# Mutating a nanobody against a Chloroflexota cyclase

The target was a cyclase from Chloroflexota, possibly one domain of the full protein.

Target sequence: MEAGTMAHQFVPHTVDDYDRWRAAYDDHLPTRQEYGLKELGVHRGADNSNDITIVFEAESLERVMAFAESSDLKEAMIAAGVQGMPDIWFTD

Starting nanobody sequence: QVQLQESGGGLVQAGGSLRLSCAASGSDDRLLMMGWYRQAPGKQRELLASITSFGLRAYADSVKDRFTISRDNAKNTVYLQINSLKPEDTAVYYCNSRYEDDDGDKYDYWGQGTQVTVSS

Predicted complex (target, then binder):
């Protein structure tokens, strides 16, 4: 991703409990900001309110990849009760 | 001294499939984050998919329904399955790995690429 171009990242995942997930997600805010991620929305599924999709605006794909590889993210997903390993997608 | 070698490219008819491989060596048993990119003549290199050392996968929206990234940690190899190929998928496909060492130095390793050509 080149400088001056924002990417959008979509993170769909299922969680055990929304309130537990939300608390962990909110606690992770400083880390997301360090990696240049800005929340555009948190959406709960109409058929299952524990199906969560987060939409981020990302400063760069390089920073998104670094965030994705971080041990902090892996630990946060476990603590938040995220089920499985989500597939993420991104747009320009 | 990480080295990446792509394979699996070739000529294929539209609607066909290929499985690209990227074998990594020289990482001292460290599992690395890996990505697949492509570059068509006259176009910018674009990220298609990535996979973290622990298996978290990301895809460009344009290919998420047709491409699948996976890894075999025992072989230190990452794969890109590319299905339902279209002539616009014609490009050189590159694998890449990014790494930051304990001193904070950043490394960016690229393979030499493998050509995928899709005929109509």
């Amino acid at each position: 991703m080149e400088a001056g171009t924002m990417a959008h990242q979509f993170v769909p995942h299922t969680v055990d409990d929304y309130d537990r997930w939300r608390a962990a997600y909110d606690d992770h805010l400083p880390t997301r900001q360090e990696y240049g991620l800005k929340e555009l929305g948190v959406h709960r599924g109409a058929d299952n309110s524990n199906d969560i999709t987060i939409v981020f605006e990302a400063e760069s794909l390089e920073r998104v990849m670094a965030f994705a590889e971080s041990s902090d993210l892996k630990e946060a997903m476990i603590a938040a009760g995220v089920q499985g390993m989500p597939d993420i997608w991104f747009t320009d | 001294q990480v080295q990446l070698q792509e394979s699996g490219g070739g000529l294929v008819q539209a609607g066909g499939s290929l499985r690209l491989s990227c074998a990594a060596s020289g990482s001292d048993d460290r599992l690395l984050m890996m990505g697949w990119y492509r570059q068509a003549p006259g176009k910018q290199r674009e990220l298609l998919a990535s996979i973290t050392s622990f298996g978290l996968r990301a895809y460009a929206d344009s290919v998420k329904d047709r491409f699948t990234i996976s890894r075999d940690n025992a072989k230190n190899t990452v794969y890109l399955q590319i299905n339902s190929l279209k002539p616009e998928d014609t490009a050189v496909y590159y694998c890449n790995s990014r790494y930051e060492d304990d001193d904070g130095d950043k490394y960016d390793y690229w393979g030499q690429g493998t050509q995928v050509t899709v005929s109509s």

The site combined a helical surface, including target Met65, Ala68 and Glu69, with a loop and strand running from Met85 to Thr91. The 120-residue binder approached it mainly through CDR2 and nearby framework. Numbering is sequential along each chain and follows no antibody scheme. All structures and binding outcomes here were computed, and none came from an experiment.

## Phe54Trp

In CDR2, Phe54 rested against target Glu69, Lys74 and Met85. Compared with the starting design, the binder carrying Phe54Trp showed a gain in predicted affinity.

Tryptophan hydrogen-bonded to the backbone of target Ala68 and Glu69 and lay against Leu73, Lys74, Met77 and Met85. Its larger ring and NH donor probably suited this partly polar, partly hydrophobic patch. This variant became the working design.

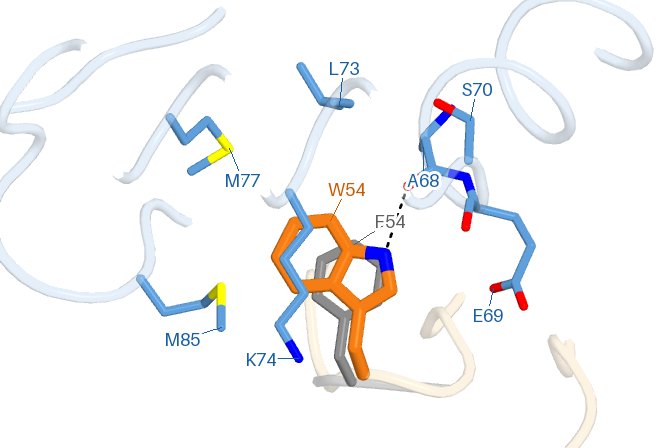
Phe54Trp near target Ala68, Glu69, Lys74 and Met85, with the old side chain gray, the new one orange and target residues blue. These views use one predicted model apiece and draw its polar contacts as dashes; the discussion ignores those that don't recur across predictions.

## Leu31Asp, Met34Val and Arg57Tyr

Leu31 and Met34 in CDR1 had no persistent target contacts. Arg57 in CDR2 formed a salt bridge with target Asp87 and a backbone hydrogen bond with Ile88. Judged against the working design, the three mutations conferred improved predicted binding.

Tyr57 hydrogen-bonded to target Asp87 and packed against it and Met85, while Asp31 and Val34 stayed off the interface. Tyrosine was a plausible contributor, although this variant did not isolate it. All three were carried forward.

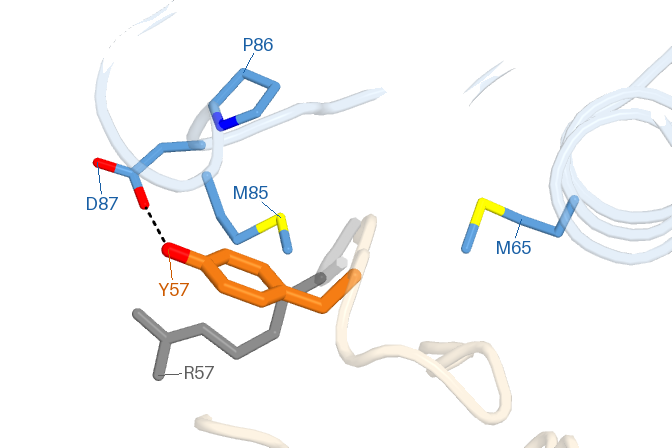
Arg57Tyr beside target Met85, Pro86 and Asp87.

## Tyr59Phe

Tyr59 in CDR2 paired its backbone with those of target Ile88 and Phe90. Here Tyr59Phe kept predicted binding about steady.

Phenylalanine preserved the pairing, suggesting that the hydroxyl contributed little. The working design retained tyrosine.

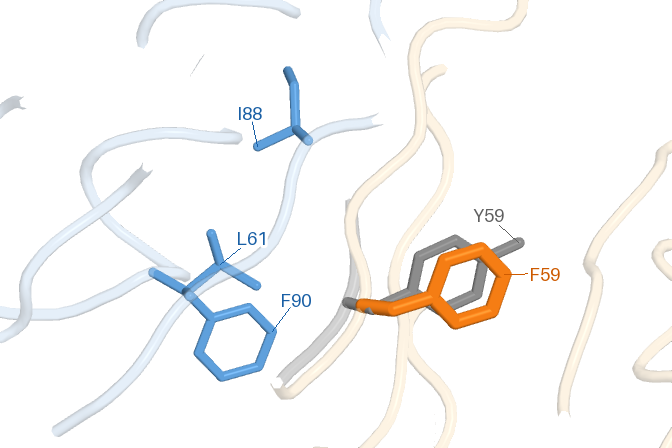
Tyr59Phe beside target Leu61, Ile88 and Phe90.

## Met33Phe, Tyr59Met and Arg98Ile

Met33 in CDR1 touched target Met65, Ala66 and Glu69, Tyr59 supplied backbone pairing, and Arg98 in CDR3 formed a salt bridge with target Glu62. With these mutations, computed binding went down.

Met59 kept the pairing, but Phe33 lost target Ala66 and Ile98 made no lasting contact. No single mutation could be blamed, and the set was dropped.

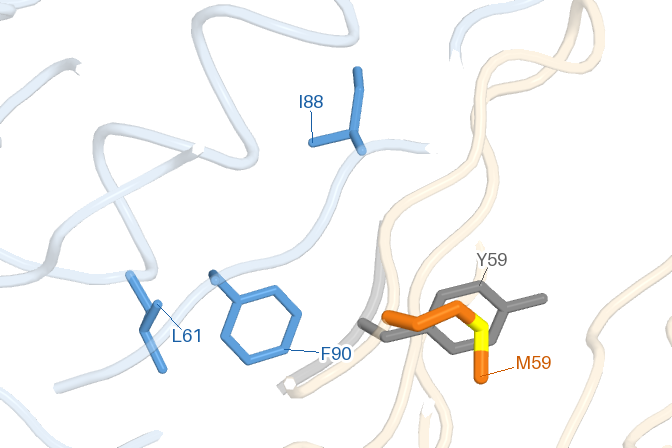
Tyr59Met beside target Leu61, Ile88 and Phe90.

## Ser50Phe, Ile51Thr and Tyr59Ser

In CDR2, Ser50 lay against target Met65, Ile51 grazed it, and Tyr59 paired with the target backbone. The combination was strongly unfavorable for predicted binding.

Phe50 reached target Leu61, Val64, Met65 and Ala68, but Thr51 made no steady contact and Ser59 lost the pairing. Added bulk at 50 or lost bulk at 59 may have disturbed the backbone alignment.

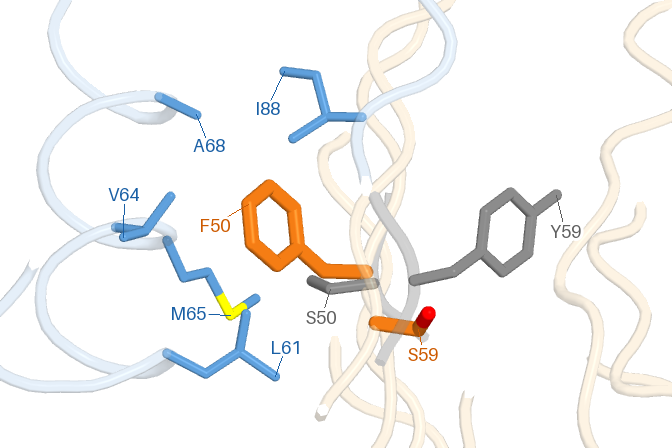
Ser50Phe and Tyr59Ser near target Leu61, Val64, Met65, Ala68 and Ile88.

## Arg98Tyr

Arg98, the salt-bridge partner of target Glu62, was next mutated alone. Applied to this binder, Arg98Tyr was predicted to be highly detrimental.

Tyrosine lost the bridge and only brushed target Ser70, and several CDR1 and CDR2 contacts disappeared. A rigid aromatic ring may have fitted poorly beside the helix.

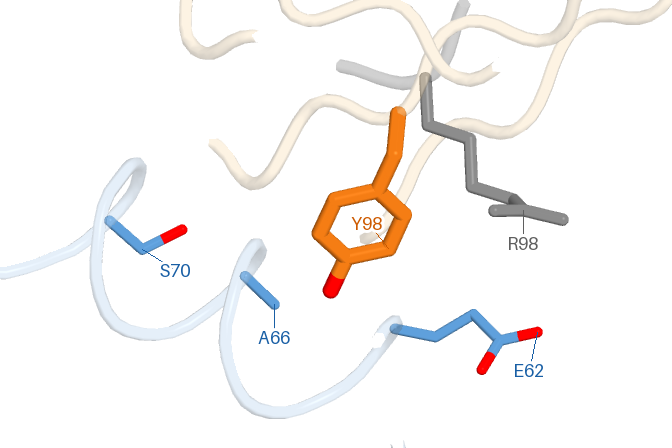
Arg98Tyr near target Glu62, Ala66 and Ser70.

## Ser53Leu, Gly55Leu and Leu56Ala

In CDR2, Ser53 hydrogen-bonded to target Glu69, Gly55 skimmed target Met85, and Leu56 nestled against target Met77, Met85, Pro86 and Ile88. Compared with the working design, this variant showed a large loss of predicted affinity.

The binder adopted another pose, with Leu53 on target Pro86 and Leu55 and Ala56 near target Phe10 to Pro12. Removing both a hydroxyl and a hydrophobic anchor while enlarging the glycine probably undermined the original fit.

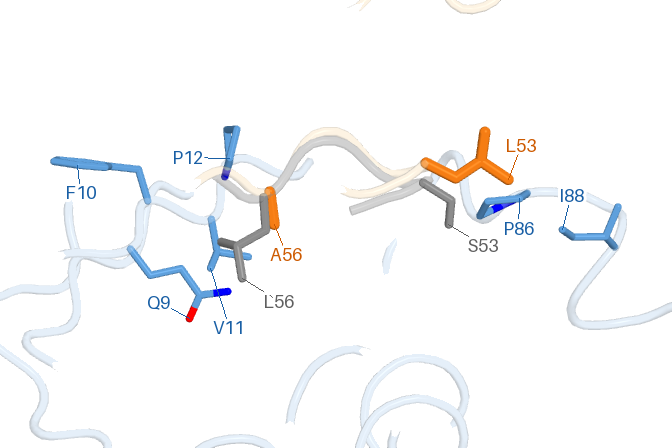
Leu56Ala and Ser53Leu near target Val11, Pro86 and Ile88, with the old binder laid onto the new pose.

## Lys106Leu

Lys106 in CDR3 had no stable target partner. Judged against the working design, Lys106Leu conferred essentially no change in modelled binding.

Leucine found no partner either, which probably explained the result. It was not kept.

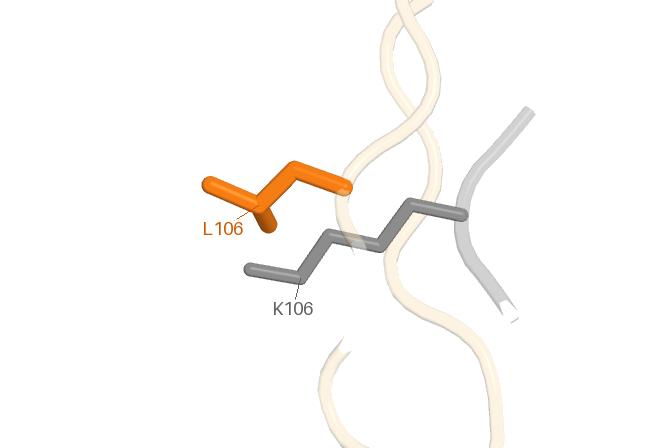
Lys106Leu, with no target residue close enough to draw.

## Met33Asn, Arg98Asn and Asp105Glu

Met33 touched target Met65, Ala66 and Glu69, Arg98 paired with target Glu62, and Asp105 in CDR3 had no steady contact. Here the mutations raised predicted binding.

Asn33 touched only target Glu69, Asn98 grazed target Glu62, Met65 and Ala66, and Glu105 remained unengaged. Framework Leu47 and Ala60 gained contact with target Phe90, but they had also done so in neutral variants, so the contacts did not explain the improvement. This variant became the working design.

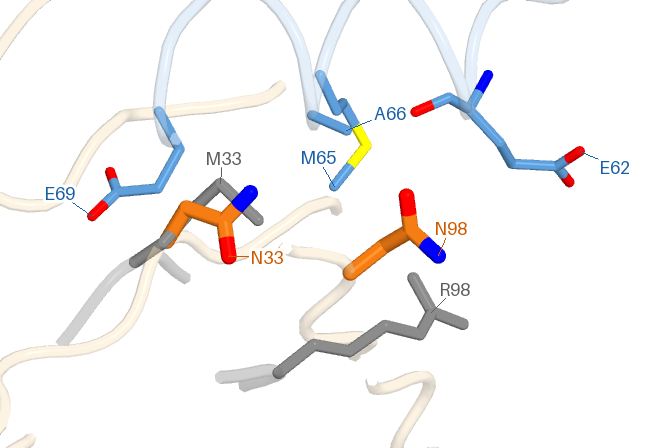
Met33Asn and Arg98Asn near target Glu62, Met65, Ala66 and Glu69.

## Ser53Gly

Ser53 hydrogen-bonded to target Glu69 through both backbone and side chain. With Ser53Gly, predicted binding went down.

Only the backbone bond survived, suggesting that the hydroxyl was a useful donor to the carboxylate.

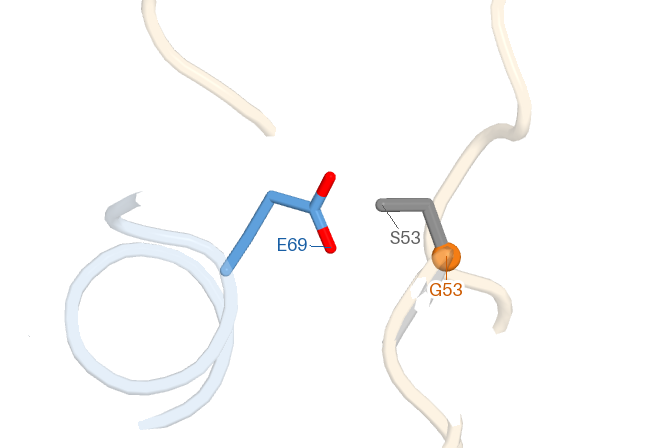
Ser53Gly beside target Glu69.

## Tyr57Arg

Tyr57 lay against target Asp87 and hydrogen-bonded to it. Restoring arginine was strongly unfavorable for computed binding.

Arg57 recovered its salt bridge to target Asp87 and its backbone bond to Ile88, but binder Asn33, Ser50 and Thr52 lost contacts with target Glu69, Met65 and Ala68, respectively. Tyrosine may have seated the binder better across loop and helix together.

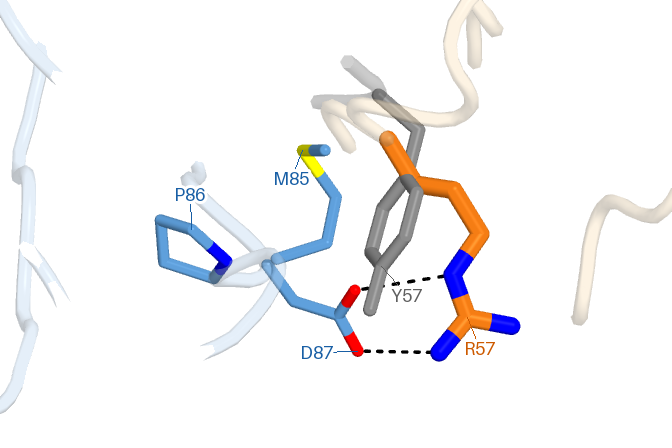
Tyr57Arg beside target Met85, Pro86 and Asp87.

## Tyr57His

The same tyrosine, partnered with target Asp87, was changed to histidine. This mutation was predicted to be highly detrimental to binding.

His57 hydrogen-bonded to target Asp87 and, like arginine, to the Ile88 backbone, while binder Ser50 and Thr52 again lost target Met65 and Ala68. A polar link to Asp87 was apparently insufficient without tyrosine's size and shape.

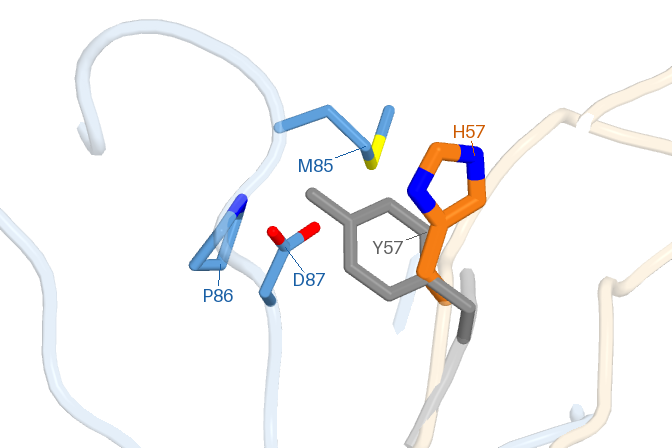
Tyr57His beside target Met85, Pro86 and Asp87.

## Gly55Trp, Tyr99Asp and Glu100Leu

Gly55 grazed target Met85, and Tyr99 in CDR3 brushed target Ala66, Glu69 and Ser70. Binder Glu100 formed a salt bridge with target Arg63 and hydrogen bonds with Tyr35 and Ser70, close to the like-charged Glu34. Compared with the working design, the variant showed a large loss of predicted affinity.

No reliable pose emerged, so new contacts could not be assigned. Crowding at 55 and disrupted CDR3 interactions were both possible causes.

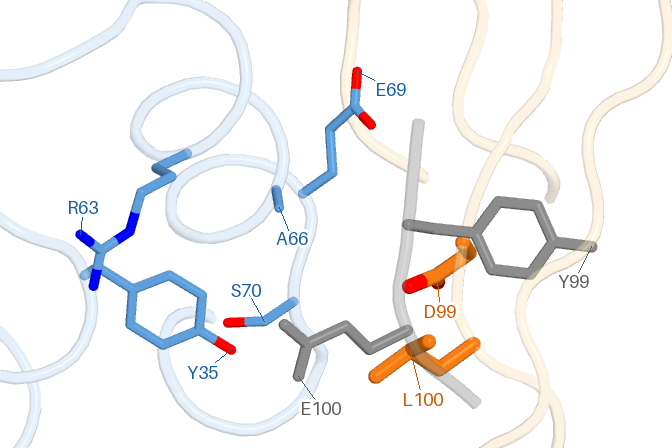
Glu100Leu and Tyr99Asp with target Tyr35, Arg63, Glu69 and Ser70.

## Trp54Phe

Trp54 hydrogen-bonded to the backbone of target Ala68 and rested on Lys74 and Met85. Judged against the working design, reverting to phenylalanine conferred greatly diminished predicted binding.

The binder could not be placed with confidence, but the result agreed with the earlier preference for tryptophan's larger, hydrogen-bonding ring.

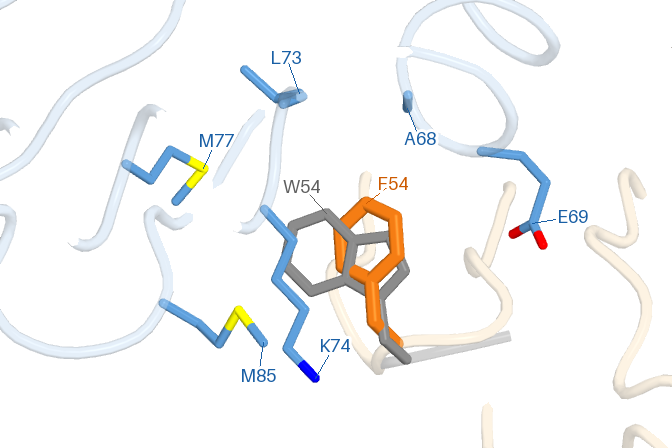
Trp54Phe near target Ala68, Lys74 and Met85, with the variant laid onto the earlier design's pose.

## Asn33Thr, Ser53Thr and Tyr57Ala

Asn33 and Ser53 both met target Glu69, while Tyr57 engaged target Asp87. Here the mutations lowered predicted binding sharply.

Both threonines hydrogen-bonded to Glu69, but Ala57 merely skimmed target Pro86 and Ile88, and binder Glu100 lost target Tyr35 and Arg63. Removing tyrosine was a likely cause, given the single mutations at 57, although the threonines may have contributed.

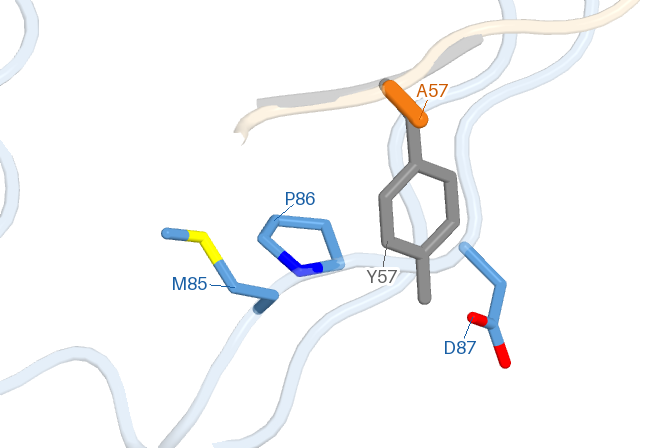
Tyr57Ala beside target Met85, Pro86 and Asp87.

## Tyr99Asp

Tyr99 made only glancing contact with target Ala66, Glu69 and Ser70. With Tyr99Asp, modelled binding went down.

Aspartate found no steady partner, and neighboring Glu100 lost its links to target Tyr35 and Arg63. The ring may have helped position CDR3, or the acidic helix may have repelled the added charge.

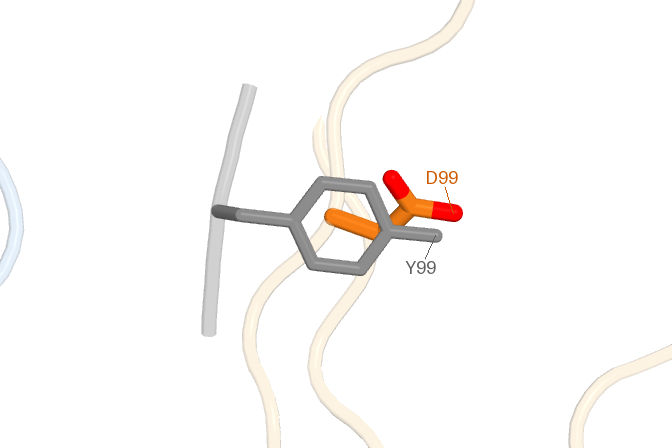
Tyr99Asp, with the old binder laid onto the new pose and no target residue close enough to draw.

## Arg30Phe, Tyr57Phe and Asn98Val

Arg30 in CDR1 formed a salt bridge with target Glu69, Tyr57 hydrogen-bonded to target Asp87, and Asn98 lightly touched the target helix. Together the mutations were strongly unfavorable for predicted binding.

The pose was too uncertain to interpret. Removing polar partners from two target carboxylates may have been costly, but the individual effects could not be separated.

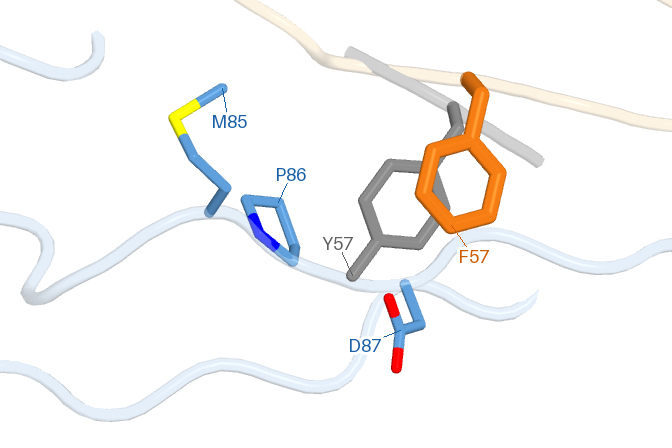
Tyr57Phe with target Met85, Pro86 and Asp87.

## The resulting design and the target's preferences

The best design carried Leu31Asp, Met33Asn, Met34Val, Phe54Trp, Arg57Tyr, Arg98Asn and Asp105Glu. It was predicted to bind far better than the starting nanobody, with a confidently modelled interface.

Final sequence: QVQLQESGGGLVQAGGSLRLSCAASGSDDRDLNVGWYRQAPGKQRELLASITSWGLYAYADSVKDRFTISRDNAKNTVYLQINSLKPEDTAVYYCNSNYEDDDGEKYDYWGQGTQVTVSS

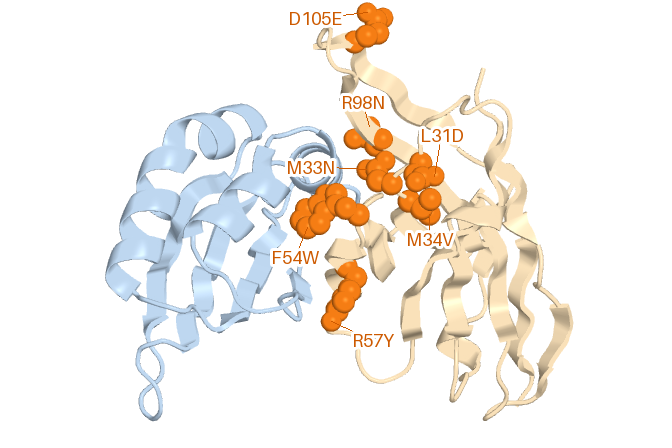
The final complex, with the target pale blue, the binder pale orange and side chains that differ from the start as orange spheres.

The predictions favored an interface centered on CDR2. Single mutations supported tryptophan at 54 against target Ala68, Lys74 and Met85, tyrosine at 57 beside target Asp87, and a small hydroxyl-bearing residue at 53 for target Glu69. Binder Leu56 supplied hydrophobic packing, and positions 59 and 61 paired with the target backbone, with either tyrosine or phenylalanine serving at 59.

Outside CDR2, the predictions preferred tyrosine to aspartate at 99. Binder Arg30 and Glu100 complemented the charges of target Glu69 and Arg63, and asparagines were accommodated at 33 and 98, although none of these four choices was tested alone.

The predictions disfavored phenylalanine at 54, arginine or histidine at 57, glycine at 53, tyrosine at 98, and combinations placing bulky residues at 50 or 55. Preserving the fit across helix, loop and strand appeared to matter more than gaining any one salt bridge.